# A nanobody against a bacterial carrier domain-containing protein

The target is a bacterial carrier domain-containing protein.

Target sequence: MSGAVDFEDVVFRAIDRVNELLPDSSALAKRADEPLAAVGSKLDSMGIVNLIVAVEEEVIRQCGAQISLADMRGNEANDPLETVGSLIDHLANTLHCT

Starting nanobody, numbered sequentially along the chain: EVQLVESGGGLVQPGGSLRLSCAASGFTFSDYPMSWVRQAPGKGLEWVSYIGSLGLTKNYADSVKGRFTISRDNSKNTLYLQMNSLRAEDTASYYCARHGEDKDSLDVWGQGTLVTVSS

Folding the sequences together gives this model.
């Protein structure tokens, strides 16, 4: 198939893990504009932590890379965790797997 | 019932263009990465192109890079393949296929649409 990592798939699998911990009414949608840290997000502070952990674990699983999203958030004007789309874009721009 | 139905194949001269469509039904299309796969007469299956669930990730086999463009419209549950600069070696049945839980597996296939590139 493709040899490149699909960071949409990485984030979607992380969302699935977080949604297992949430009521159905609070489940994250698999859409680019779904807020994560932005205004209107369904996630509280624990939800954000769970998402960060799930994404970092999935990056290791698919890419073999260890990253810290907390460090990335502290480094710039734009929060990569603002929306699903911004997270996907950030991972794709910063990671080059296989 | 989960279904994929391809259309848009036909006879075209070398250098010509075709646009294939794949209509999806019976599942949440926007949740799944999709691929185009082709089979030339008497040959095995050859993966052609991949597109992520949101259409942000696109990948191509080396044999079609620069000539083919994969796209999707999730509001219409439709996958596309724009084929330009067609060559005789592009003659094949073209299938759209859905990726399963194992991202390297294709669990739902269409019936295919035949593309013939001939003078």
């Amino acid at each position: 198939m493709s040899g490149a990592v699909d960071f949409e798939d990485v984030v979607f699998r992380a969302i699935d893990r977080v949604n297992e911990l949430l009521p159905d009414s609070s489940a994250l949608a698999k859409r680019a504009d779904e807020p994560l840290a932005a205004v209107g997000s369904k996630l509280d502070s624990m939800g954000i932590v769970n998402l960060i952990v799930a994404v970092e674990e999935e990056v290791i699983r698919q890419c073999g890379a260890q990253i810290s999203l907390a460090d990335m958030r502290g480094n710039e004007a734009n929060d990569p965790l603002e929306t699903v789309g911004s997270l996907i874009d950030h991972l794709a721009n910063t990671l080059h797997c296989t | 019932e989960v279904q994929l139905v391809e259309s848009g194949g036909g006879l075209v001269q070398p250098g010509g263009s075709l646009r294939l469509s794949c209509a999806a039904s019976g599942f949440t299309f926007s949740d799944y990465p999709m691929s185009w796969v082709r089979q030339a007469p008497g040959k095995g299956l050859e993966w052609v192109s991949y597109i992520g669930s949101l259409g942000l990730t696109k990948n191509y086999a080396d044999s079609v890079k620069g000539r083919f463009t994969i796209s999707r419209d999730n509001s219409k549950n439709t996958l596309y393949l724009q084929m330009n600069s067609l060559r005789a070696e592009d003659t094949a049945s073209y299938y759209c296929a859905r990726h399963g839980e194992d991202k390297d597996s294709l669990d739902v296939w269409g019936q295919g649409t035949l593309v013939t590139v001939s003078s």

All structures and binding effects here are computational predictions, and none comes from an experiment.

## The CDR3 lysine and the CDR2 region

The starting nanobody serves as the template, the best design so far, against which each variant is judged. K103G removes a CDR3 side chain that only grazes target D6, D9, R13 and Q62. Predicted affinity decreases, and the variant cannot be placed on the target with confidence. The lysine may offer a useful positive charge near the two aspartates, even without close contact.

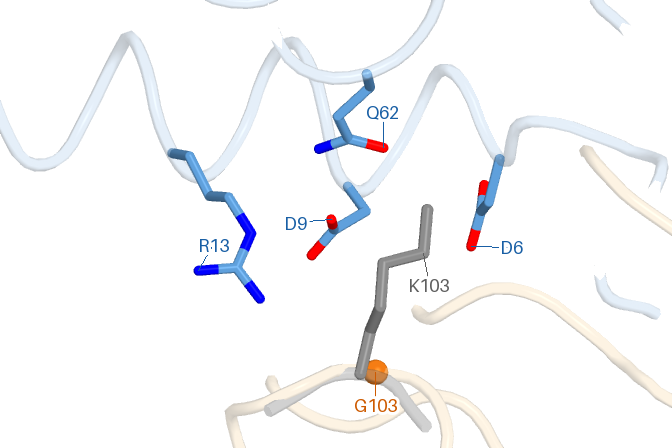
K103G beside target D6, D9, R13 and Q62, with the old side chain in gray, the new one in orange and target residues in blue. The close-ups each come from a single predicted structure, whose polar contacts are dashed; only those that persist from model to model count as bonds in the text.

N59S+K103T replaces the same lysine with threonine and shortens CDR2 residue N59, which rests against target S2. The pair is disfavored by the calculation. No reliable binding geometry emerges; the lost charge could again matter, but the two mutations cannot be separated.

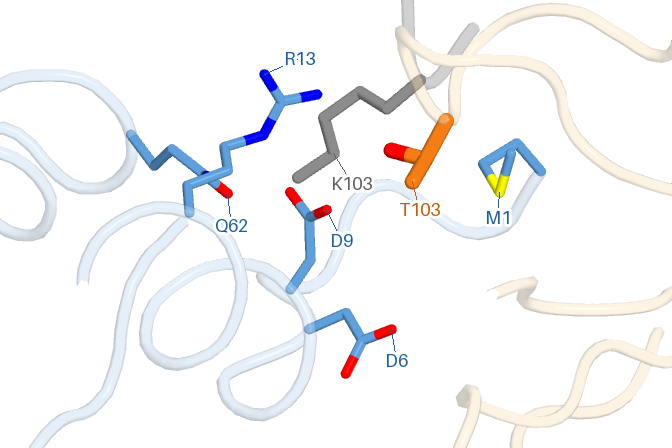
K103T near target M1, D6, D9, R13 and Q62.

G55K adds a long, positive side chain to CDR2, where the glycine lightly touches target E8. This is predicted to diminish binding sharply, leaving no dependable model of the complex. Although lysine could in principle pair with glutamate, the loop may need a backbone conformation that glycine adopts most easily.

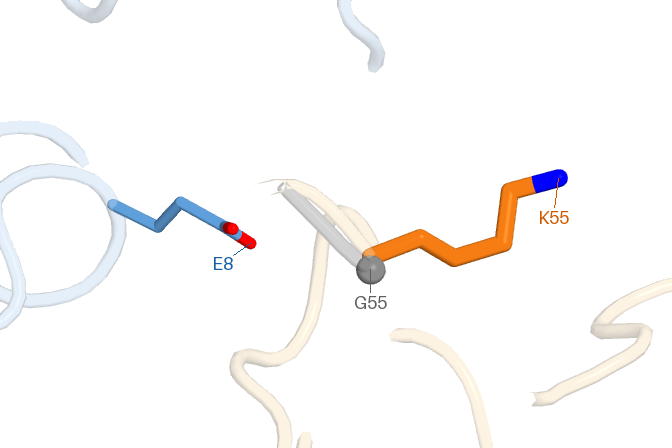
G55K near target E8, with the variant laid onto the template's pose.

Y50V+K103W puts tryptophan in place of the CDR3 lysine and valine in place of CDR2 residue Y50, which packs against target D6 and hydrogen bonds to it. The variant is a much poorer predicted binder, with an uncertain pose. Valine cannot supply the tyrosine's hydrogen bond, and tryptophan lacks the lysine's charge, so either change could contribute.

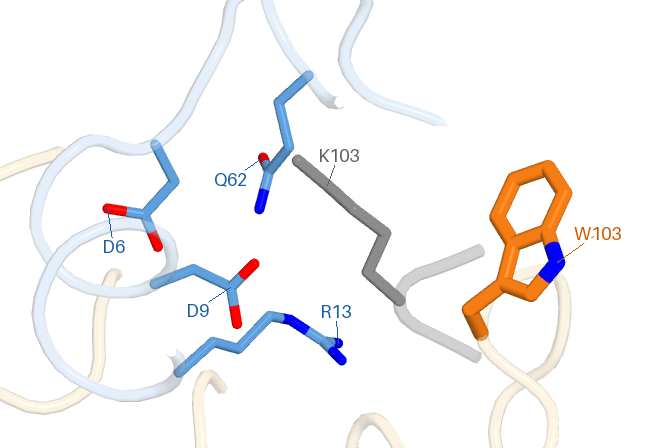
K103W overlaid on the template's pose, near target D6, D9, R13 and Q62.

## CDR2 against target D6 and E8

S53A+L56M alters two CDR2 residues that make backbone hydrogen bonds to target E8. S53 also lies against target F12, and L56 against target E8 and I88. Predicted affinity increases, and this variant becomes the template. All those contacts persist, and M56 reaches target G85 as well. Alanine may suit the phenylalanine ring better than polar serine, while flexible methionine may follow the helix surface more closely. Neither mutation is tested alone, so the credit is shared.

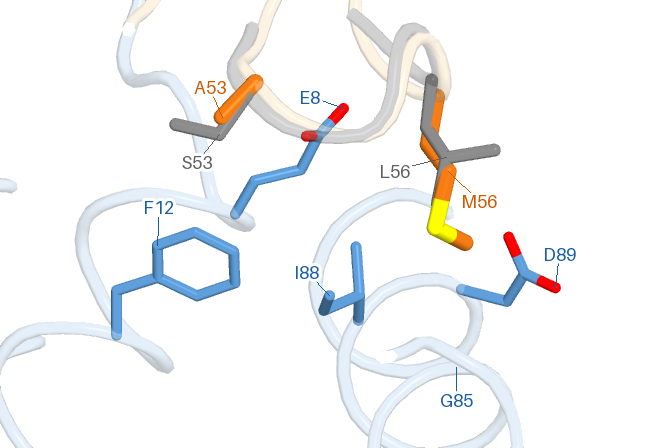
S53A+L56M with target E8, F12, G85, I88 and D89.

P33V+Y50R changes a CDR1 proline at the edge of target D6, along with the tyrosine that hydrogen bonds to that aspartate. The calculation strongly disfavors the combination and finds no convincing pose. Arginine looks like a natural partner for aspartate, but it may not reproduce the ring's fit, and losing proline may also loosen CDR1.

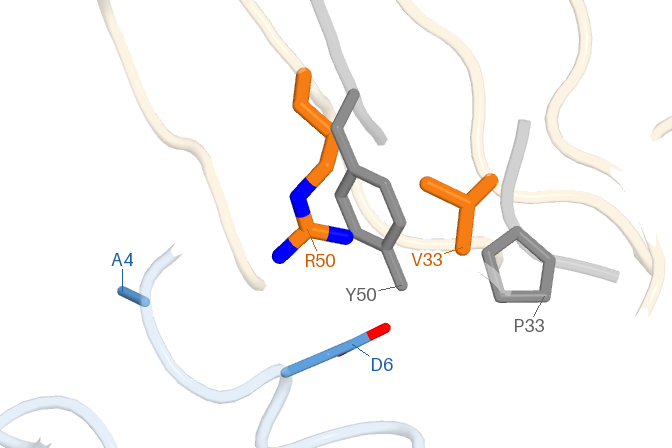
P33V+Y50R beside target A4 and D6.

Y50E alone exchanges the tyrosine on target D6 for an acidic residue. It is predicted to diminish binding. E50 hydrogen bonds to target S2 instead, and binder T57 stops packing against D6. Other binder contacts appear: a backbone hydrogen bond from G55 to target E8, packing of N59 on target S2, and a salt bridge from K103 to target D9. These apparently fail to compensate for the lost hold on D6, showing that new contacts need not add up to a better design.

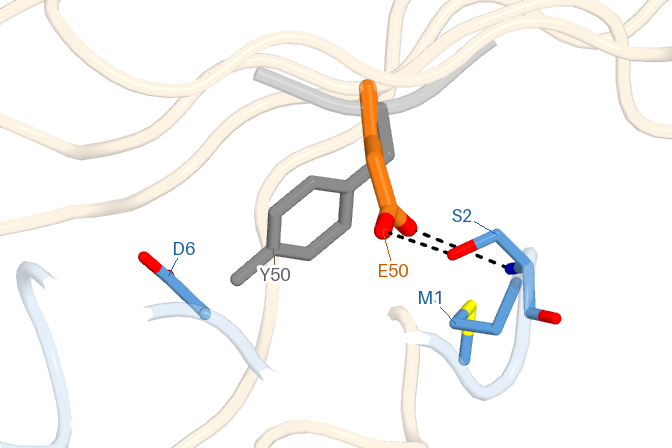
Y50E with target M1, S2 and D6.

G52N+K103N introduces two asparagines. In the template, CDR2 residue G52 just brushes target D6 and E8, while K103 sits loosely by target A4, V5, D6, D9 and Q62. Predicted affinity falls steeply, and the binding mode is unresolved. A side chain at 52 may crowd the loop, and the lysine's charge is also gone.

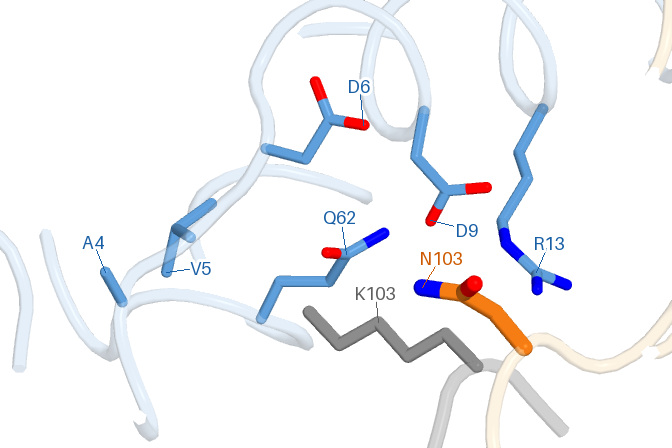
G52N+K103N laid onto the template's pose, showing position 103 near target A4, V5, D6, D9, R13 and Q62.

L54K+M56F changes two hydrophobic CDR2 residues, both with backbone hydrogen bonds to target E8. L54 packs against target E8, F12, R31 and A32, and M56 against target E8, G85 and I88. The result is a far poorer predicted binder that lacks a trustworthy pose. Lysine would bring charge to a partly nonpolar patch beside an arginine, and phenylalanine is less adaptable than methionine; either could be responsible.

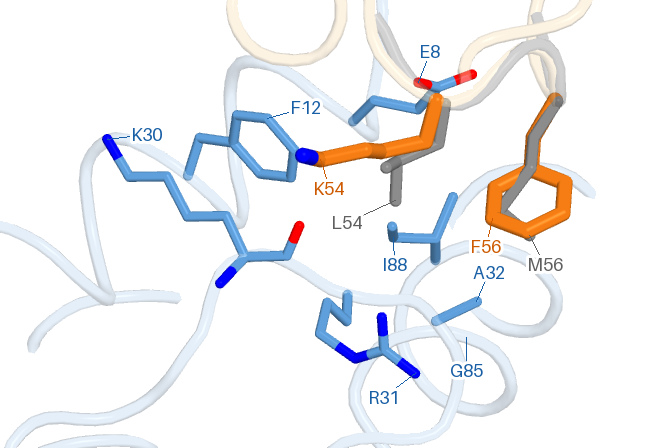
L54K+M56F superimposed on the template's pose, with target E8, F12, R31, A32, G85 and I88.

G52D is a single mutation of the glycine that skirts target D6 and E8. It is heavily disfavored by the calculation, which cannot settle on a complex. Position 52 evidently matters despite its faint contacts. Lack of room or backbone strain is a plausible cause, perhaps compounded by placing a negative charge near two acidic residues.

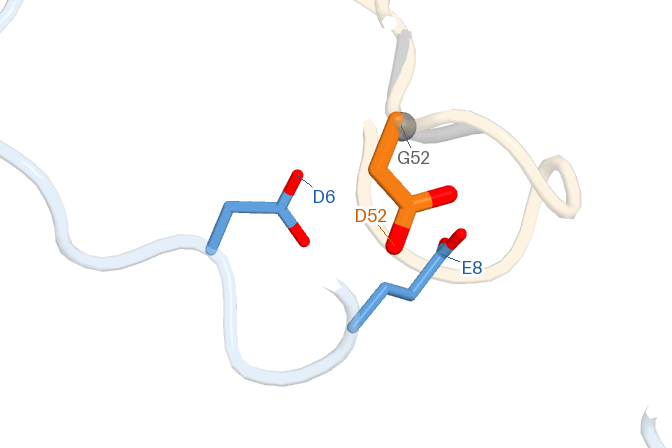
G52D near target D6 and E8, laid onto the template's pose.

M56F+T57N pairs phenylalanine at the methionine's site, against target E8, G85 and I88, with a change to its CDR2 neighbor. T57 hydrogen bonds to both target D6 and E8, packs on D6 and makes a backbone hydrogen bond to E8. Predicted affinity decreases greatly. F56 actually extends its contacts to target A32 and D89, and binder G55 gains a backbone hydrogen bond to E8. N57, however, keeps only the packing and the backbone bond. Losing the threonine's hydroxyl bonds is a likely cost, though the phenylalanine is not cleared of blame.

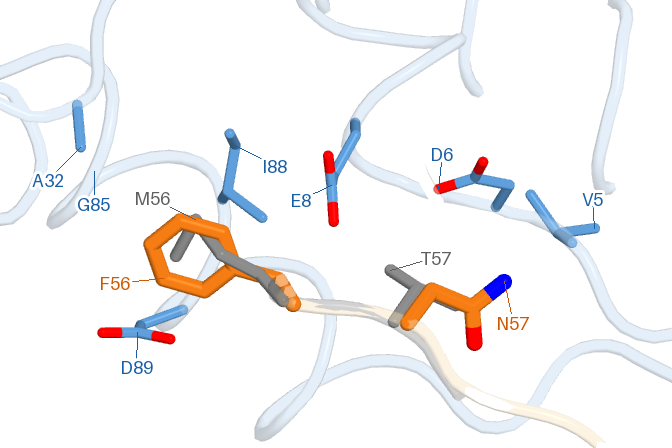
M56F+T57N among target D6, E8, A32, G85, I88 and D89.

Y50E+G52D combines two acidic substitutions, at the tyrosine bonded to target D6 and the glycine close to target D6 and E8. Together they are predicted to diminish binding severely, and no credible pose is found. Each is unfavorable alone, and there is no sign that one rescues the other.

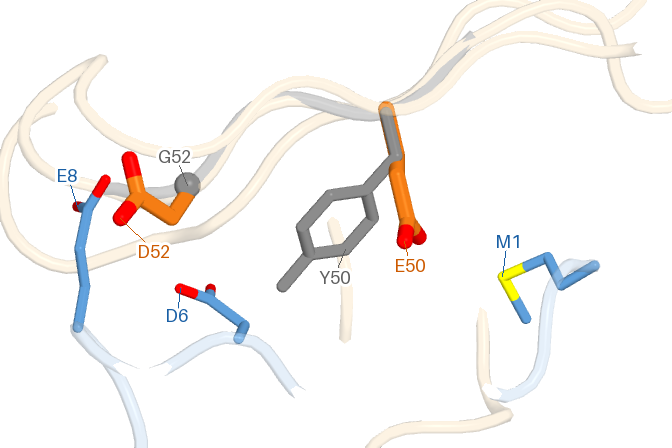
Y50E+G52D overlaid on the template's pose, beside target M1, D6 and E8.

G52L+N59H places a nonpolar side chain near target D6 and E8 and replaces N59, which in this template scarcely reaches target A4. This variant is a much poorer predicted binder, again without a reliable geometry. The histidine's role is unknown, but similar outcomes with asparagine, aspartate and leucine at 52 suggest a need for glycine that goes beyond charge.

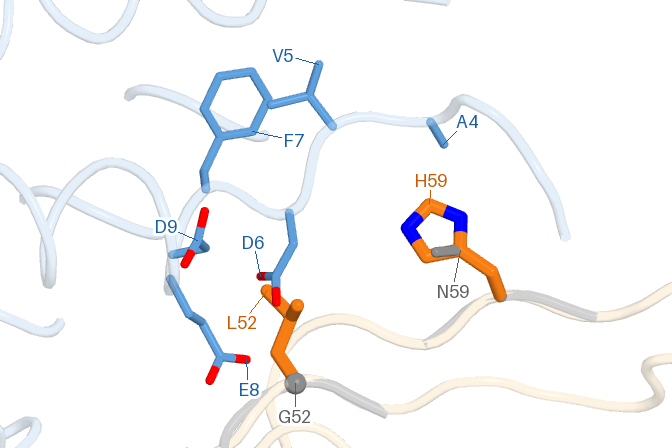
G52L+N59H laid onto the template's pose, with target A4, V5, D6, F7, E8 and D9.

## Target R13, K30 and the acidic patch

E101Y changes a CDR3 residue whose contact with target R13 is a backbone hydrogen bond. The mutation is predicted to boost binding and is carried into the template. Y101 retains that bond, adds another hydrogen bond to R13 and packs against it. The glutamate forms no salt bridge in the model, so probably little is sacrificed, while tyrosine offers arginine both a flat surface and a polar partner.

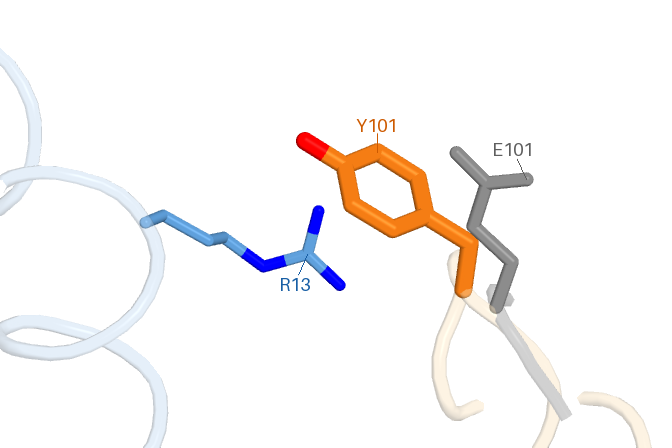
E101Y beside target R13.

Y50M tries a large, uncharged side chain in place of the tyrosine that packs on and hydrogen bonds to target D6. Predicted affinity drops markedly, and the nanobody's placement becomes uncertain. Hydrophobic bulk seems insufficient here. Taken with the valine, arginine and glutamate variants, this points to a need for the ring, its hydroxyl or both.

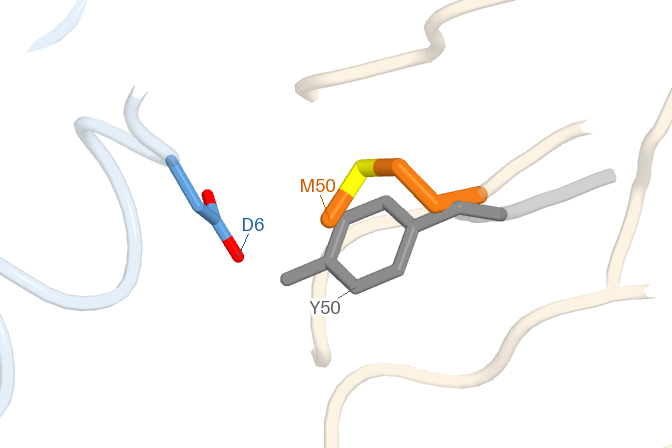
Y50M beside target D6.

D31E+N59M lengthens two side chains that make only marginal contacts: D31 in CDR1 with target F12 and K30, and N59 in CDR2 with target A4. The calculation favors the pair, which becomes the new template. E31 now packs against target K30, and M59 against target M1 and A4. Extra reach plausibly helps, bringing an acid toward a lysine and a nonpolar chain toward nonpolar partners, but the individual contributions are unknown.

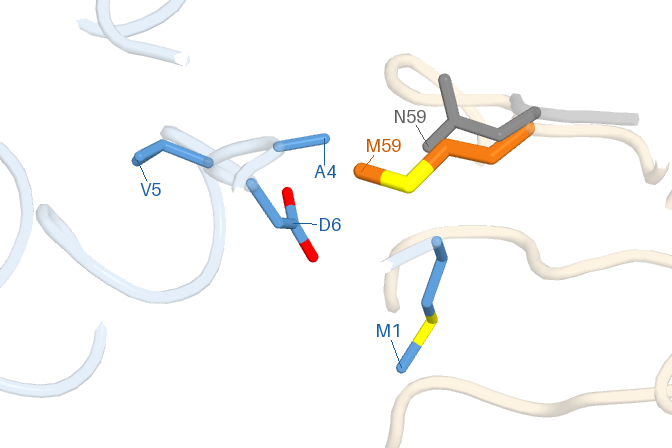
N59M with target M1, A4, V5 and D6.

P33T+T57W replaces the CDR1 proline that grazes target D6 and the threonine that hydrogen bonds to target D6 and E8. This is predicted to diminish binding substantially. T33 remains a marginal contact. W57 packs on target V5 and D6 and keeps the backbone bond to E8, while binder Y101 gains a hydrogen bond to target D16. As with asparagine at 57, however, both hydroxyl bonds disappear, which suggests that added packing cannot replace them. The loss of proline may also contribute.

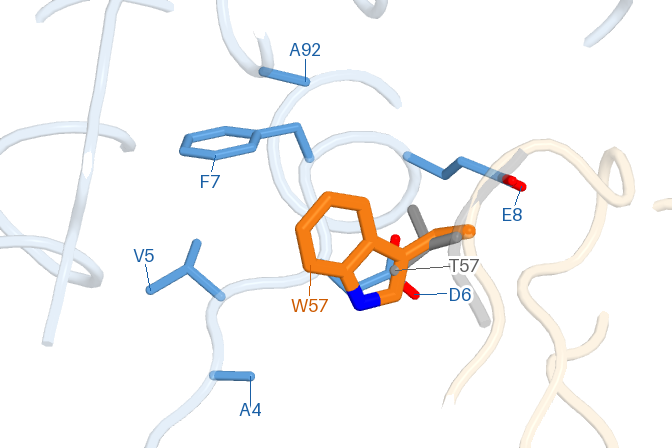
T57W among target A4, V5, D6, F7 and E8.

L54S substitutes a small polar residue for the leucine lying against target E8, F12, R31 and A32. The variant is strongly disfavored by the calculation and yields no dependable pose. Serine is probably too short to cover this patch. Together with the lysine variant, it suggests that position 54 needs nonpolar bulk.

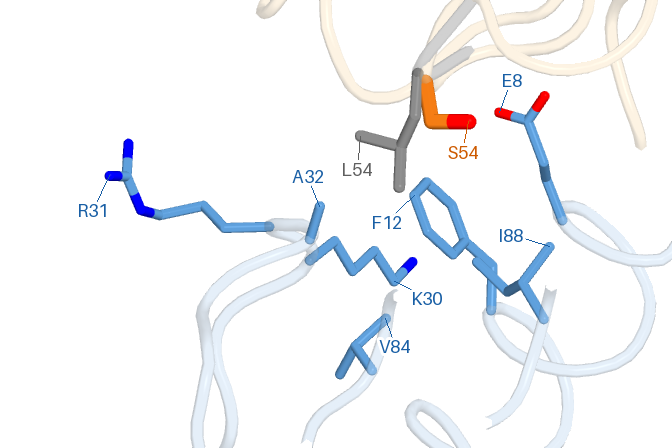
L54S superimposed on the template's pose, with target E8, F12, K30, R31, A32 and I88.

## The assembled interface

The best design overall carries D31E+S53A+L56M+N59M+E101Y. It is a far better predicted binder than the starting nanobody, and its interface is modelled with confidence.

Final sequence: EVQLVESGGGLVQPGGSLRLSCAASGFTFSEYPMSWVRQAPGKGLEWVSYIGALGMTKMYADSVKGRFTISRDNSKNTLYLQMNSLRAEDTASYYCARHGYDKDSLDVWGQGTLVTVSS

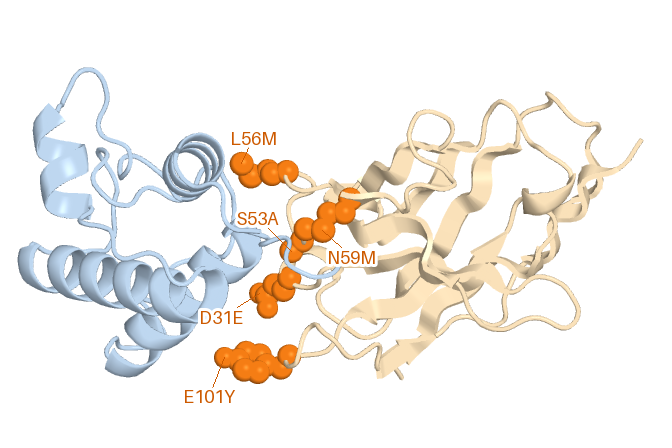
The final complex, with the target in pale blue, the binder in pale orange and side chains that differ from the start as orange spheres.

The predictions favor a binder whose CDR2 holds target D6 and E8 through precisely placed, uncharged groups. Binder Y50 hydrogen bonds to D6, T57 to both acids, and positions 53, 54, 56 and 57 make backbone hydrogen bonds to E8. Glycines at 52 and 55 appear to support this arrangement.

Around that polar center, the calculation favors nonpolar packing: binder A53 and L54 on target F12, M56 on target I88, and M59 on target M1 and A4. Binder W47 and H99 also contact M1, although neither is varied. At the edges, tyrosine at 101 suits target R13, glutamate at 31 reaches target K30, and K103, which hydrogen bonds to target Q62 in the final model, is best retained. The support for A53, M56, E31 and M59 comes from paired mutations.

The predictions argue against adding side chains at 52 or 55, replacing Y50 or T57, or making position 54 small or charged. Replacing P33 or putting phenylalanine at 56 also fares poorly, though only in combinations. Above all, the models give little reason to trade the hydrogen bonds to target D6 and E8 for more contact elsewhere.